Antibody recognition of a recombinase domain from Kribbella

A helical glutamine stands out in this site: the starting antibody packs against it with its heavy chain and hydrogen-bonds to it with its light chain. The target is a resolvase/invertase-type recombinase catalytic domain-containing protein from Kribbella, possibly just one domain of it. All structures and binding effects described here are computed, not measured.

Target sequence: MNPADDLDEELFDDVTRPLLVGYIRRGLLSTEDEIAELETDMAVFARLEGYSMGYTYVEYSERTSAALEALVASIGNQENVAVVIPSPLHFLSTAGPLNLRQAFEQATGARVHLLAL

Starting antibody Fv: VH: EVQLQQSGAELVKPGASVKLSCKASGYIFSILFIYWVKQRPGQGPEWIGEIKTGTGKAKFNEKFKSKATLTVDKSSSTAYIQLSSLTSEDSAVYYCSSLVIDFSEEGLASYWGQGTTLTVSS VL: DVVMTQTPKFLLVSAGDRVTITCKASQSVNNNLAWYQQKPGQSPKLLIYYATNRKTGVPDRFTGSGYGTDFTFTISAVQAEDLAVYFCQQDNGRSITFGGGTKLEIK

Predicted starting complex, target first:
Amino acid sequence: MNPADDLDEELFDDVTRPLLVGYIRRGLLSTEDEIAELETDMAVFARLEGYSMGYTYVEYSERTSAALEALVASIGNQENVAVVIPSPLHFLSTAGPLNLRQAFEQATGARVHLLAL
Amino acid sequence: EVQLQQSGAELVKPGASVKLSCKASGYIFSILFIYWVKQRPGQGPEWIGEIKTGTGKAKFNEKFKSKATLTVDKSSSTAYIQLSSLTSEDSAVYYCSSLVIDFSEEGLASYWGQGTTLTVSS
Amino acid sequence: DVVMTQTPKFLLVSAGDRVTITCKASQSVNNNLAWYQQKPGQSPKLLIYYATNRKTGVPDRFTGSGYGTDFTFTISAVQAEDLAVYFCQQDNGRSITFGGGTKLEIK
Repeated sequence: MNPADDLDEELFDDVTRPLLVGYIRRGLLSTEDEIAELETDMAVFARLEGYSMGYTYVEYSERTSAALEALVASIGNQENVAVVIPSPLHFLSTAGPLNLRQAFEQATGARVHLLAL
Repeated sequence: EVQLQQSGAELVKPGASVKLSCKASGYIFSILFIYWVKQRPGQGPEWIGEIKTGTGKAKFNEKFKSKATLTVDKSSSTAYIQLSSLTSEDSAVYYCSSLVIDFSEEGLASYWGQGTTLTVSS
Repeated sequence: DVVMTQTPKFLLVSAGDRVTITCKASQSVNNNLAWYQQKPGQSPKLLIYYATNRKTGVPDRFTGSGYGTDFTFTISAVQAEDLAVYFCQQDNGRSITFGGGTKLEIK
């Protein structure tokens, strides 16, 4: 680590790598152990795609979006940030006409990636 | 719910500059994009540009790149547009707008300020 | 830049009439098209986003359809309170452009 990197708040070991944040809806999983497996997969994705892996938000409520709201609040100050989810269903709790992924990308400017390409 | 409160009407002379404000409330300011729109009577609206309030990074319609400057003041939750080298062509109503996720409806919500009338007159 | 061509520019109709407004994009915008209503002296109000999604609270008589370049906005039975200017807006992620607007009056 360069000594100069310690003098700049924006500079640390991976300062140029954009932040990747995870989001998981617990209700779509069969077991709690799957969260840790998905977090590992997200960290691998981050490394392969050139991201620095950040926090993974887990939505335990079936009726609210409190974890997603917290995620949105956490990325507001980030210049280059993206989100990763296990599959499209994690951003859409209904089979309705609206894909929340599209609205999220438009409103926040953050790209949403899928683990299960 | 977002509320956008714009500054009052302006009457200015050609060649001057003006700075218009848009104060946001009812939402976390740092996660907003603030869009600026010009609207002249009898013409369609024109997008001027947008600014991400959390980073201060702006993107512009090429037509307005040399005319407009977008800034934010996070401490006052206020976005600004400065218009330079004013001509009569700049006389219009200027709106700020923001698009946010509506988590209760799982959709989008669009909020607009009340508009600021700018008159450029000799 | 995407040019949005909106027609007609003006409609004078009777209450209960069906109104159709079209917007044509110079290149595909997929479903990234919105319809706004602007009543006299007021700010624009979002009615429809992503071409077909009615915003909550917007009456069922307002509908949108289309994909790509050709988009249609319909008021199935116009009411007196629908007097406004209507315009489309595209947002392809690179730029935002609006249709020229349609002034709707009720006789």

Binder residues carry the prefix H: (heavy) or L: (light), and target residues carry none. Numbering is sequential along each chain and follows no antibody scheme.

The glutamine is Q106, on the helix running from Q102 to T108. CDR-H3 lies against this helix and reaches a second, bearing L68 to G76, which CDR-H1 also meets. Each variant is made from, and compared with, the best design so far, called the template.

1. H:L108A is a far poorer predicted binder. In the template, this CDR-H3 leucine rests against A103, whereas the variant cannot be placed reliably on the target. Alanine is probably too short to cover a helix surface that itself offers only a methyl group.

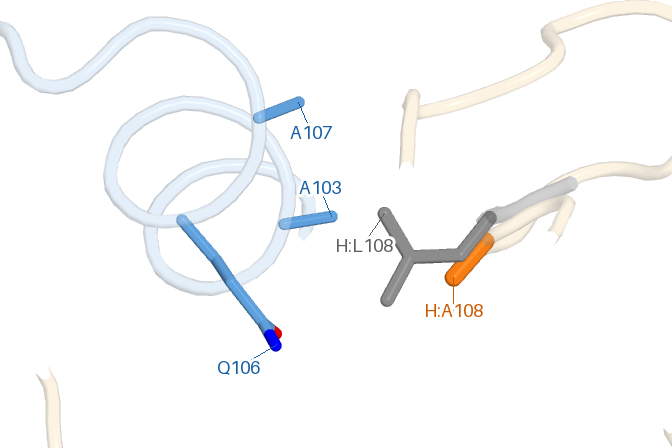
H:L108A overlaid on the template's pose near A103, Q106 and A107, with the old side chain gray, the new one orange and target residues blue. Each close-up shows one of several predicted models, with close polar atoms joined by dashes; the description keeps to bonds found in a majority of the models.

2. With H:V100F, predicted affinity decreases sharply. The CDR-H3 valine only grazes A107, so its contacts do little to explain why the variant has no dependable binding mode. A phenyl ring may crowd the loop and displace its neighbors.

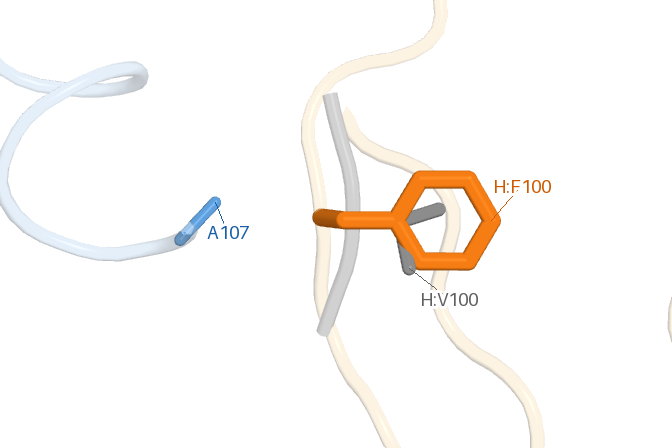
H:V100F overlaid on the template's pose beside A107.

3. L:Y50E is predicted to destabilize the complex severely. This CDR-L2 tyrosine lies against Q102 and A103, hydrogen-bonds to their backbone and also bonds to Q106. The variant's placement is uncertain. Glutamate can accept hydrogen bonds, but presumably cannot replace a flat ring carrying a hydroxyl donor.

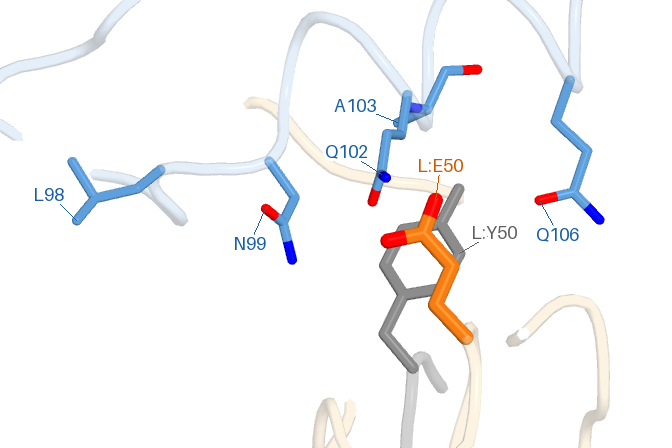
L:Y50E with L98, N99, Q102, A103 and Q106.

4. Together, H:G54Y and H:L108S are predicted to be very harmful. The CDR-H2 glycine skims G76 and N77, the leucine covers A103, and no convincing complex emerges once both are replaced. Loss of the leucine could suffice, as variant 1 suggests, so the tyrosine's own effect is unknown.

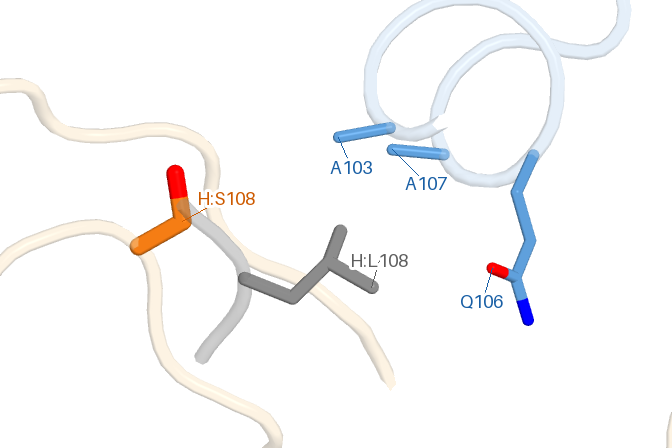
H:L108S overlaid on the template's pose near A103, Q106 and A107.

5. Combining H:I101K with H:F103M greatly decreases predicted affinity. These CDR-H3 residues bridge the helices, H:I101 touching F104 and A107 while H:F103 meets S65, L68 and E69. The variant finds no well-defined position. Burying a lysine charge and giving up a rigid ring are both plausible costs, but they cannot be separated here.

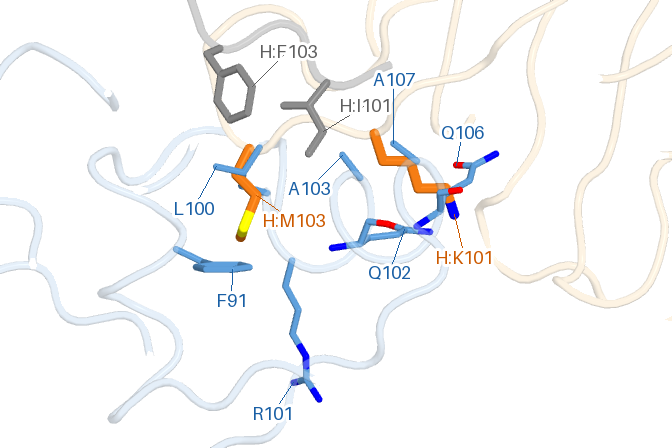
H:I101K and H:F103M overlaid on the template's pose, with target residues including F91, L100, A103 and A107.

6. L:Y50T gives a much poorer predicted binder. Threonine keeps a hydroxyl, but on a short branched side chain that probably cannot span Q102, A103 and Q106 as tyrosine does. No trustworthy arrangement is found for the complex, suggesting that a hydroxyl alone is insufficient.

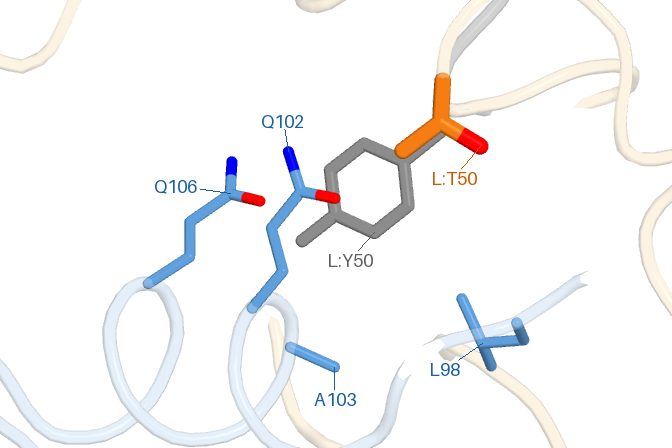
L:Y50T overlaid on the template's pose near L98, Q102, A103 and Q106.

7. H:L108F is predicted to destabilize the complex greatly. The side chain that faced A103 remains hydrophobic, yet the binding geometry becomes uncertain. Taken with the alanine and serine variants, this implies a space fitted to leucine, which small residues underfill and an aromatic ring overcrowds.

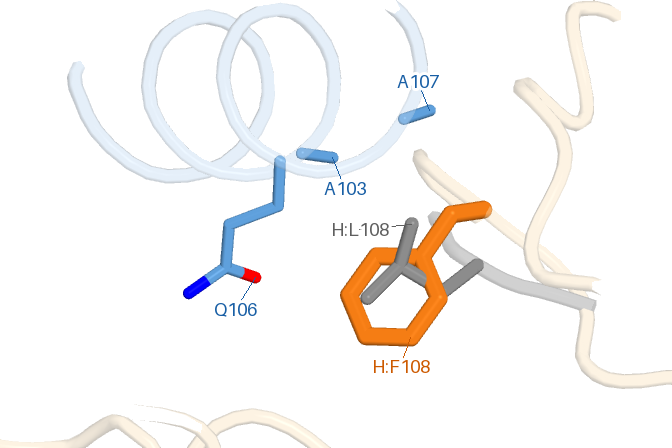
H:L108F with A103, Q106 and A107.

8. Predicted affinity decreases with L:Y49S. The framework tyrosine leans on L98 in a target loop, and serine likely leaves that leucine less covered, although the variant's model is too uncertain to show this. The starting design remains the template.

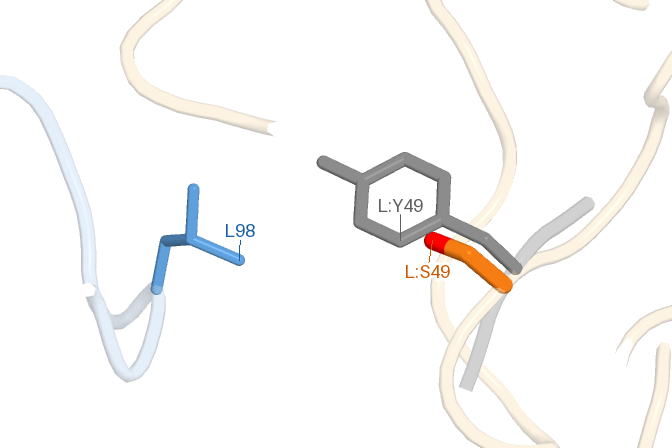
L:Y49S beside L98.

9. The pair H:L32Y and H:E106Y yields a far better predicted binder and becomes the template. In CDR-H1, H:Y32 reaches A107, where leucine had no consistent contact. In CDR-H3, the glutamate's hydrogen bond to S93 gives way to tyrosine packing against F91, L92, S93 and L100, a largely nonpolar patch that should suit a ring better than a charge. Meanwhile, H:I101 shifts from A107 to V72, and L:Y49 leaves L98. Either mutation, or both, may account for the gain.

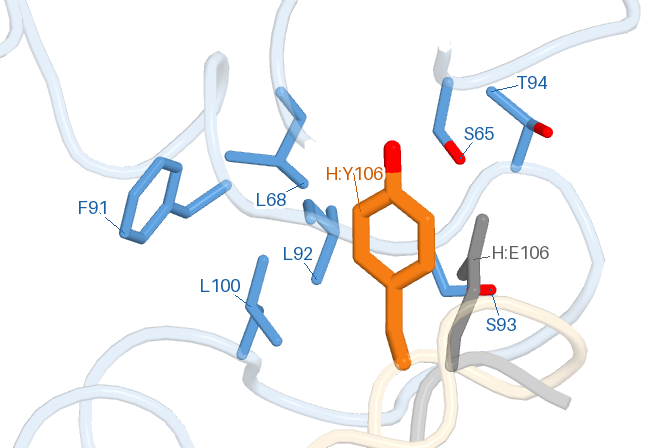
H:E106Y with target residues including L68, F91, L92, S93 and L100.

10. L:Y50R is predicted to be very harmful. Arginine still touches Q102, but loses the tyrosine's hydrogen bonds and its packing against A103 and Q106. Elsewhere, H:L108 gains Q106 and H:F33 loses A107. Acidic, small polar and basic replacements all fall short, which points to a need for the tyrosine's particular shape.

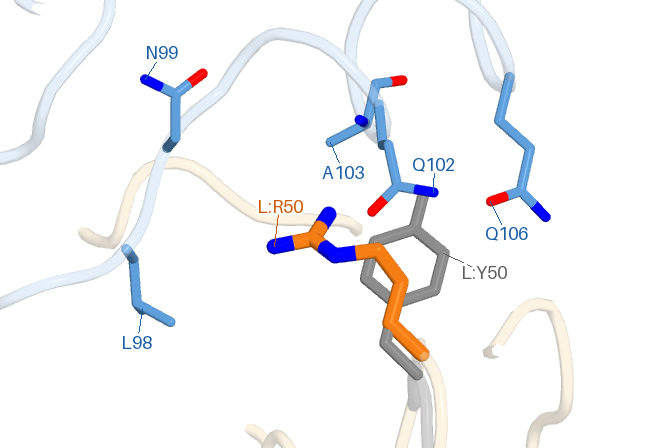
L:Y50R with L98, N99, Q102, A103 and Q106.

11. With L:N53Y, predicted affinity increases, and the mutation is carried forward. The CDR-L2 asparagine touches only L98, while tyrosine extends to P97; H:Y106 also picks up L68. Proline and leucine offer nonpolar surfaces that a ring may cover better than a small amide.

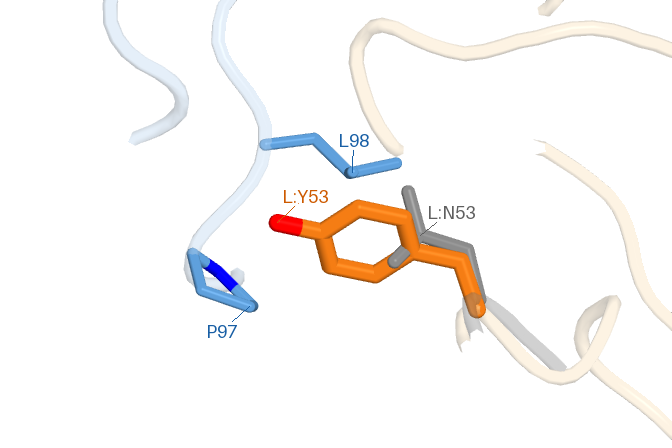
L:N53Y beside P97 and L98.

12. H:Y106V is predicted to destabilize the complex. Valine keeps S93 but gives up L68, F91, L92 and L100, and added packing by H:F103 and L:Y50 does not make up the difference. This single mutation suggests that reach matters here, beyond hydrophobic character alone.

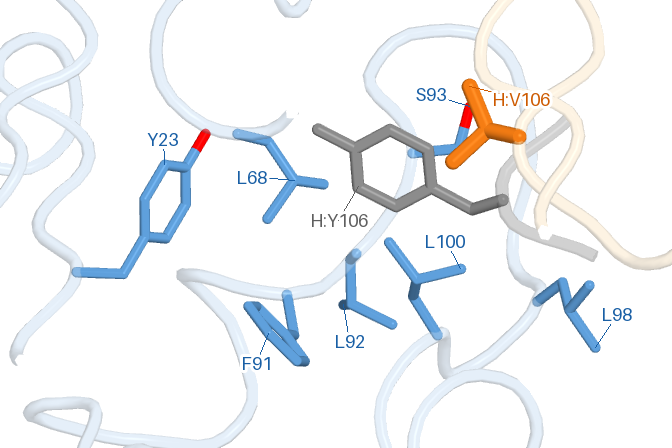
H:Y106V with target residues including L68, F91, L92, S93 and L100.

13. H:I31S is predicted to be helpful and joins the template. The CDR-H1 serine retains the isoleucine's contact with V72 and adds a hydrogen bond to its backbone. H:Y32 now also meets V72, H:F103 meets S65, and the framework residue H:K74 bonds to N77. The smaller side chain may let the heavy chain settle closer to the helix.

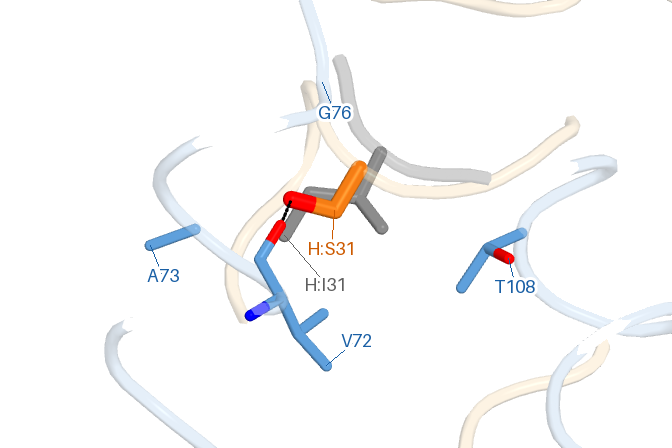
H:I31S with V72, A73, G76 and T108.

14. H:F33R makes a poorer predicted binder. The CDR-H1 ring covers A107, T108 and G109 at the helix end, whereas arginine bonds to the Q106 backbone. H:K52 gains backbone bonds to I75 and Q78, but H:S31 and H:F103 both lose V72. The new polar contacts apparently do not repay the disrupted packing.

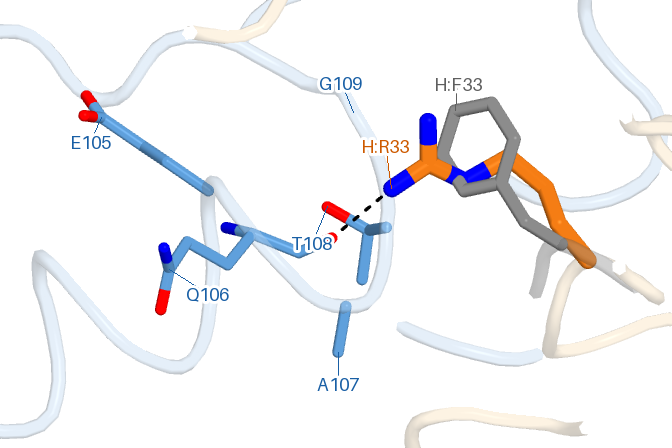
H:F33R with E105, Q106, A107, T108 and G109.

15. L:Y53F is predicted to be harmless, with affinity about unchanged. Phenylalanine lies against L98 as tyrosine does, and H:Y32 gains contact with T108. The hydroxyl seems dispensable, though the template keeps its tyrosine.

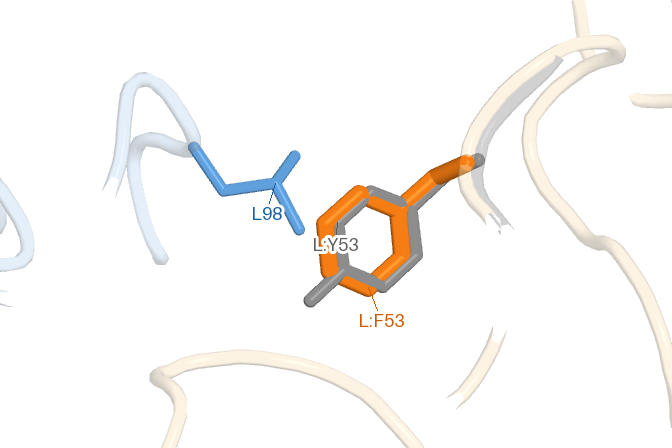
L:Y53F beside L98.

16. H:K57N with the reversion L:Y53N leaves predicted affinity about the same, and the template stands. In CDR-H2, lysine and asparagine alike only brush E79. The light-chain contact with L98 fades, and H:K74 loses its bond to N77. The contacts do not explain why undoing variant 11 costs nothing evident; H:K57N may compensate, or the ring may matter less in this template.

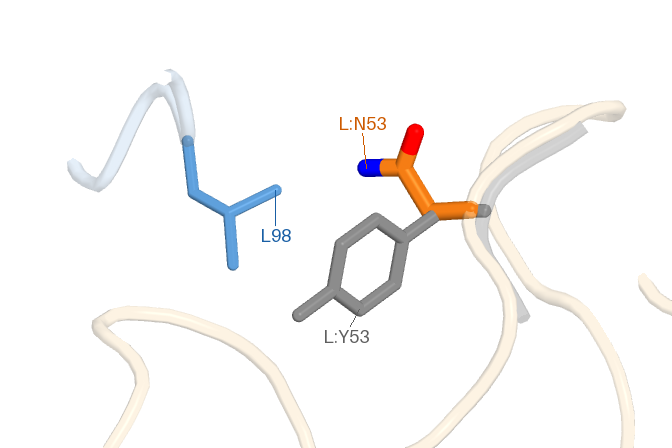
L:Y53N beside L98.

17. H:G54Q and H:T55Q are together predicted to be neutral and are not retained. In CDR-H2, H:Q54 packs along G76, N77 and Q78, far more closely than glycine, and forms a backbone bond with N77. H:Q55 keeps E79, bonds to its backbone and adds Q78. H:S30 and H:F33 also engage N77, but H:K74 releases it, and packing is lost between H:S31 and V72 and between H:F33 and T108. Gains and losses appear to cancel.

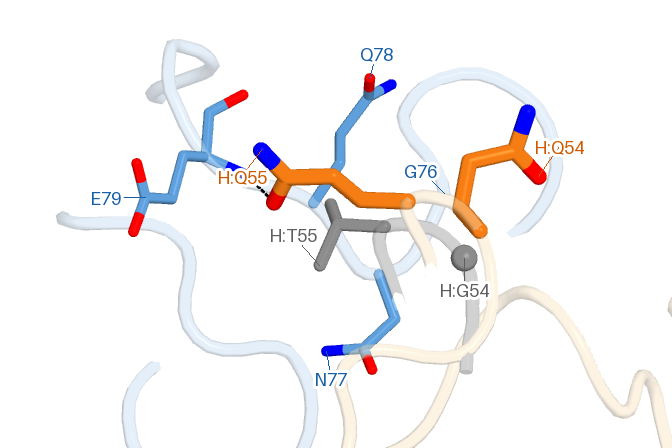
H:G54Q and H:T55Q with G76, N77, Q78 and E79.

The best design overall is variant 13, which carries H:I31S, H:L32Y, H:E106Y and L:N53Y. It is a far better predicted binder than the starting antibody, and its interface is modelled with confidence.

Final sequence: VH: EVQLQQSGAELVKPGASVKLSCKASGYIFSSYFIYWVKQRPGQGPEWIGEIKTGTGKAKFNEKFKSKATLTVDKSSSTAYIQLSSLTSEDSAVYYCSSLVIDFSEYGLASYWGQGTTLTVSS VL: DVVMTQTPKFLLVSAGDRVTITCKASQSVNNNLAWYQQKPGQSPKLLIYYATYRKTGVPDRFTGSGYGTDFTFTISAVQAEDLAVYFCQQDNGRSITFGGGTKLEIK

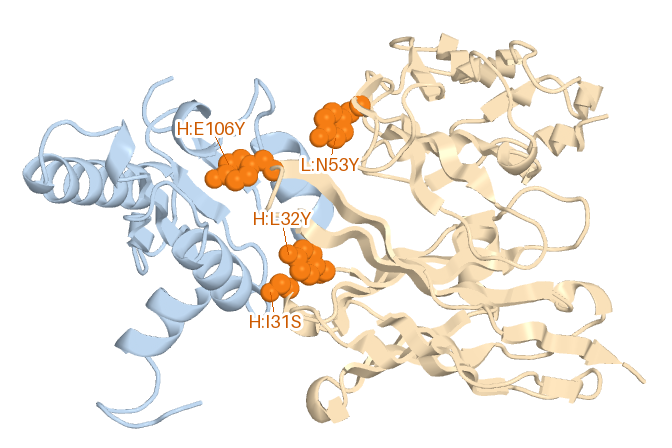
The whole final complex, with the target pale blue, the binder pale orange and side chains that differ from the start as orange spheres.

The predictions favor a binder that fits closely around the Q106 helix. Tyrosine at L:50 supplies both packing and hydrogen bonds, leucine at H:108 matches A103, and phenylalanine at H:33 covers the helix end. Nonpolar H:I101 and H:F103, tested only as a pair, link this surface to the neighboring helix.

Around that core, they favor a large aromatic side chain at H:106 for the F91, L92 and L100 patch, and a small hydrogen-bonding one at H:31 for the V72 backbone. Tyrosine at H:32 fits against V72 and A107, although its separate contribution is untested. A ring at L:53 can help over L98, with less consistent support.

The changes predicted to be harmful are replacing L:Y50, resizing H:L108, enlarging H:V100 to a ring, and trading nonpolar packing for charged or much shorter side chains. Extra polar contacts along the N77 to E79 loop are tolerated but bring no net predicted gain.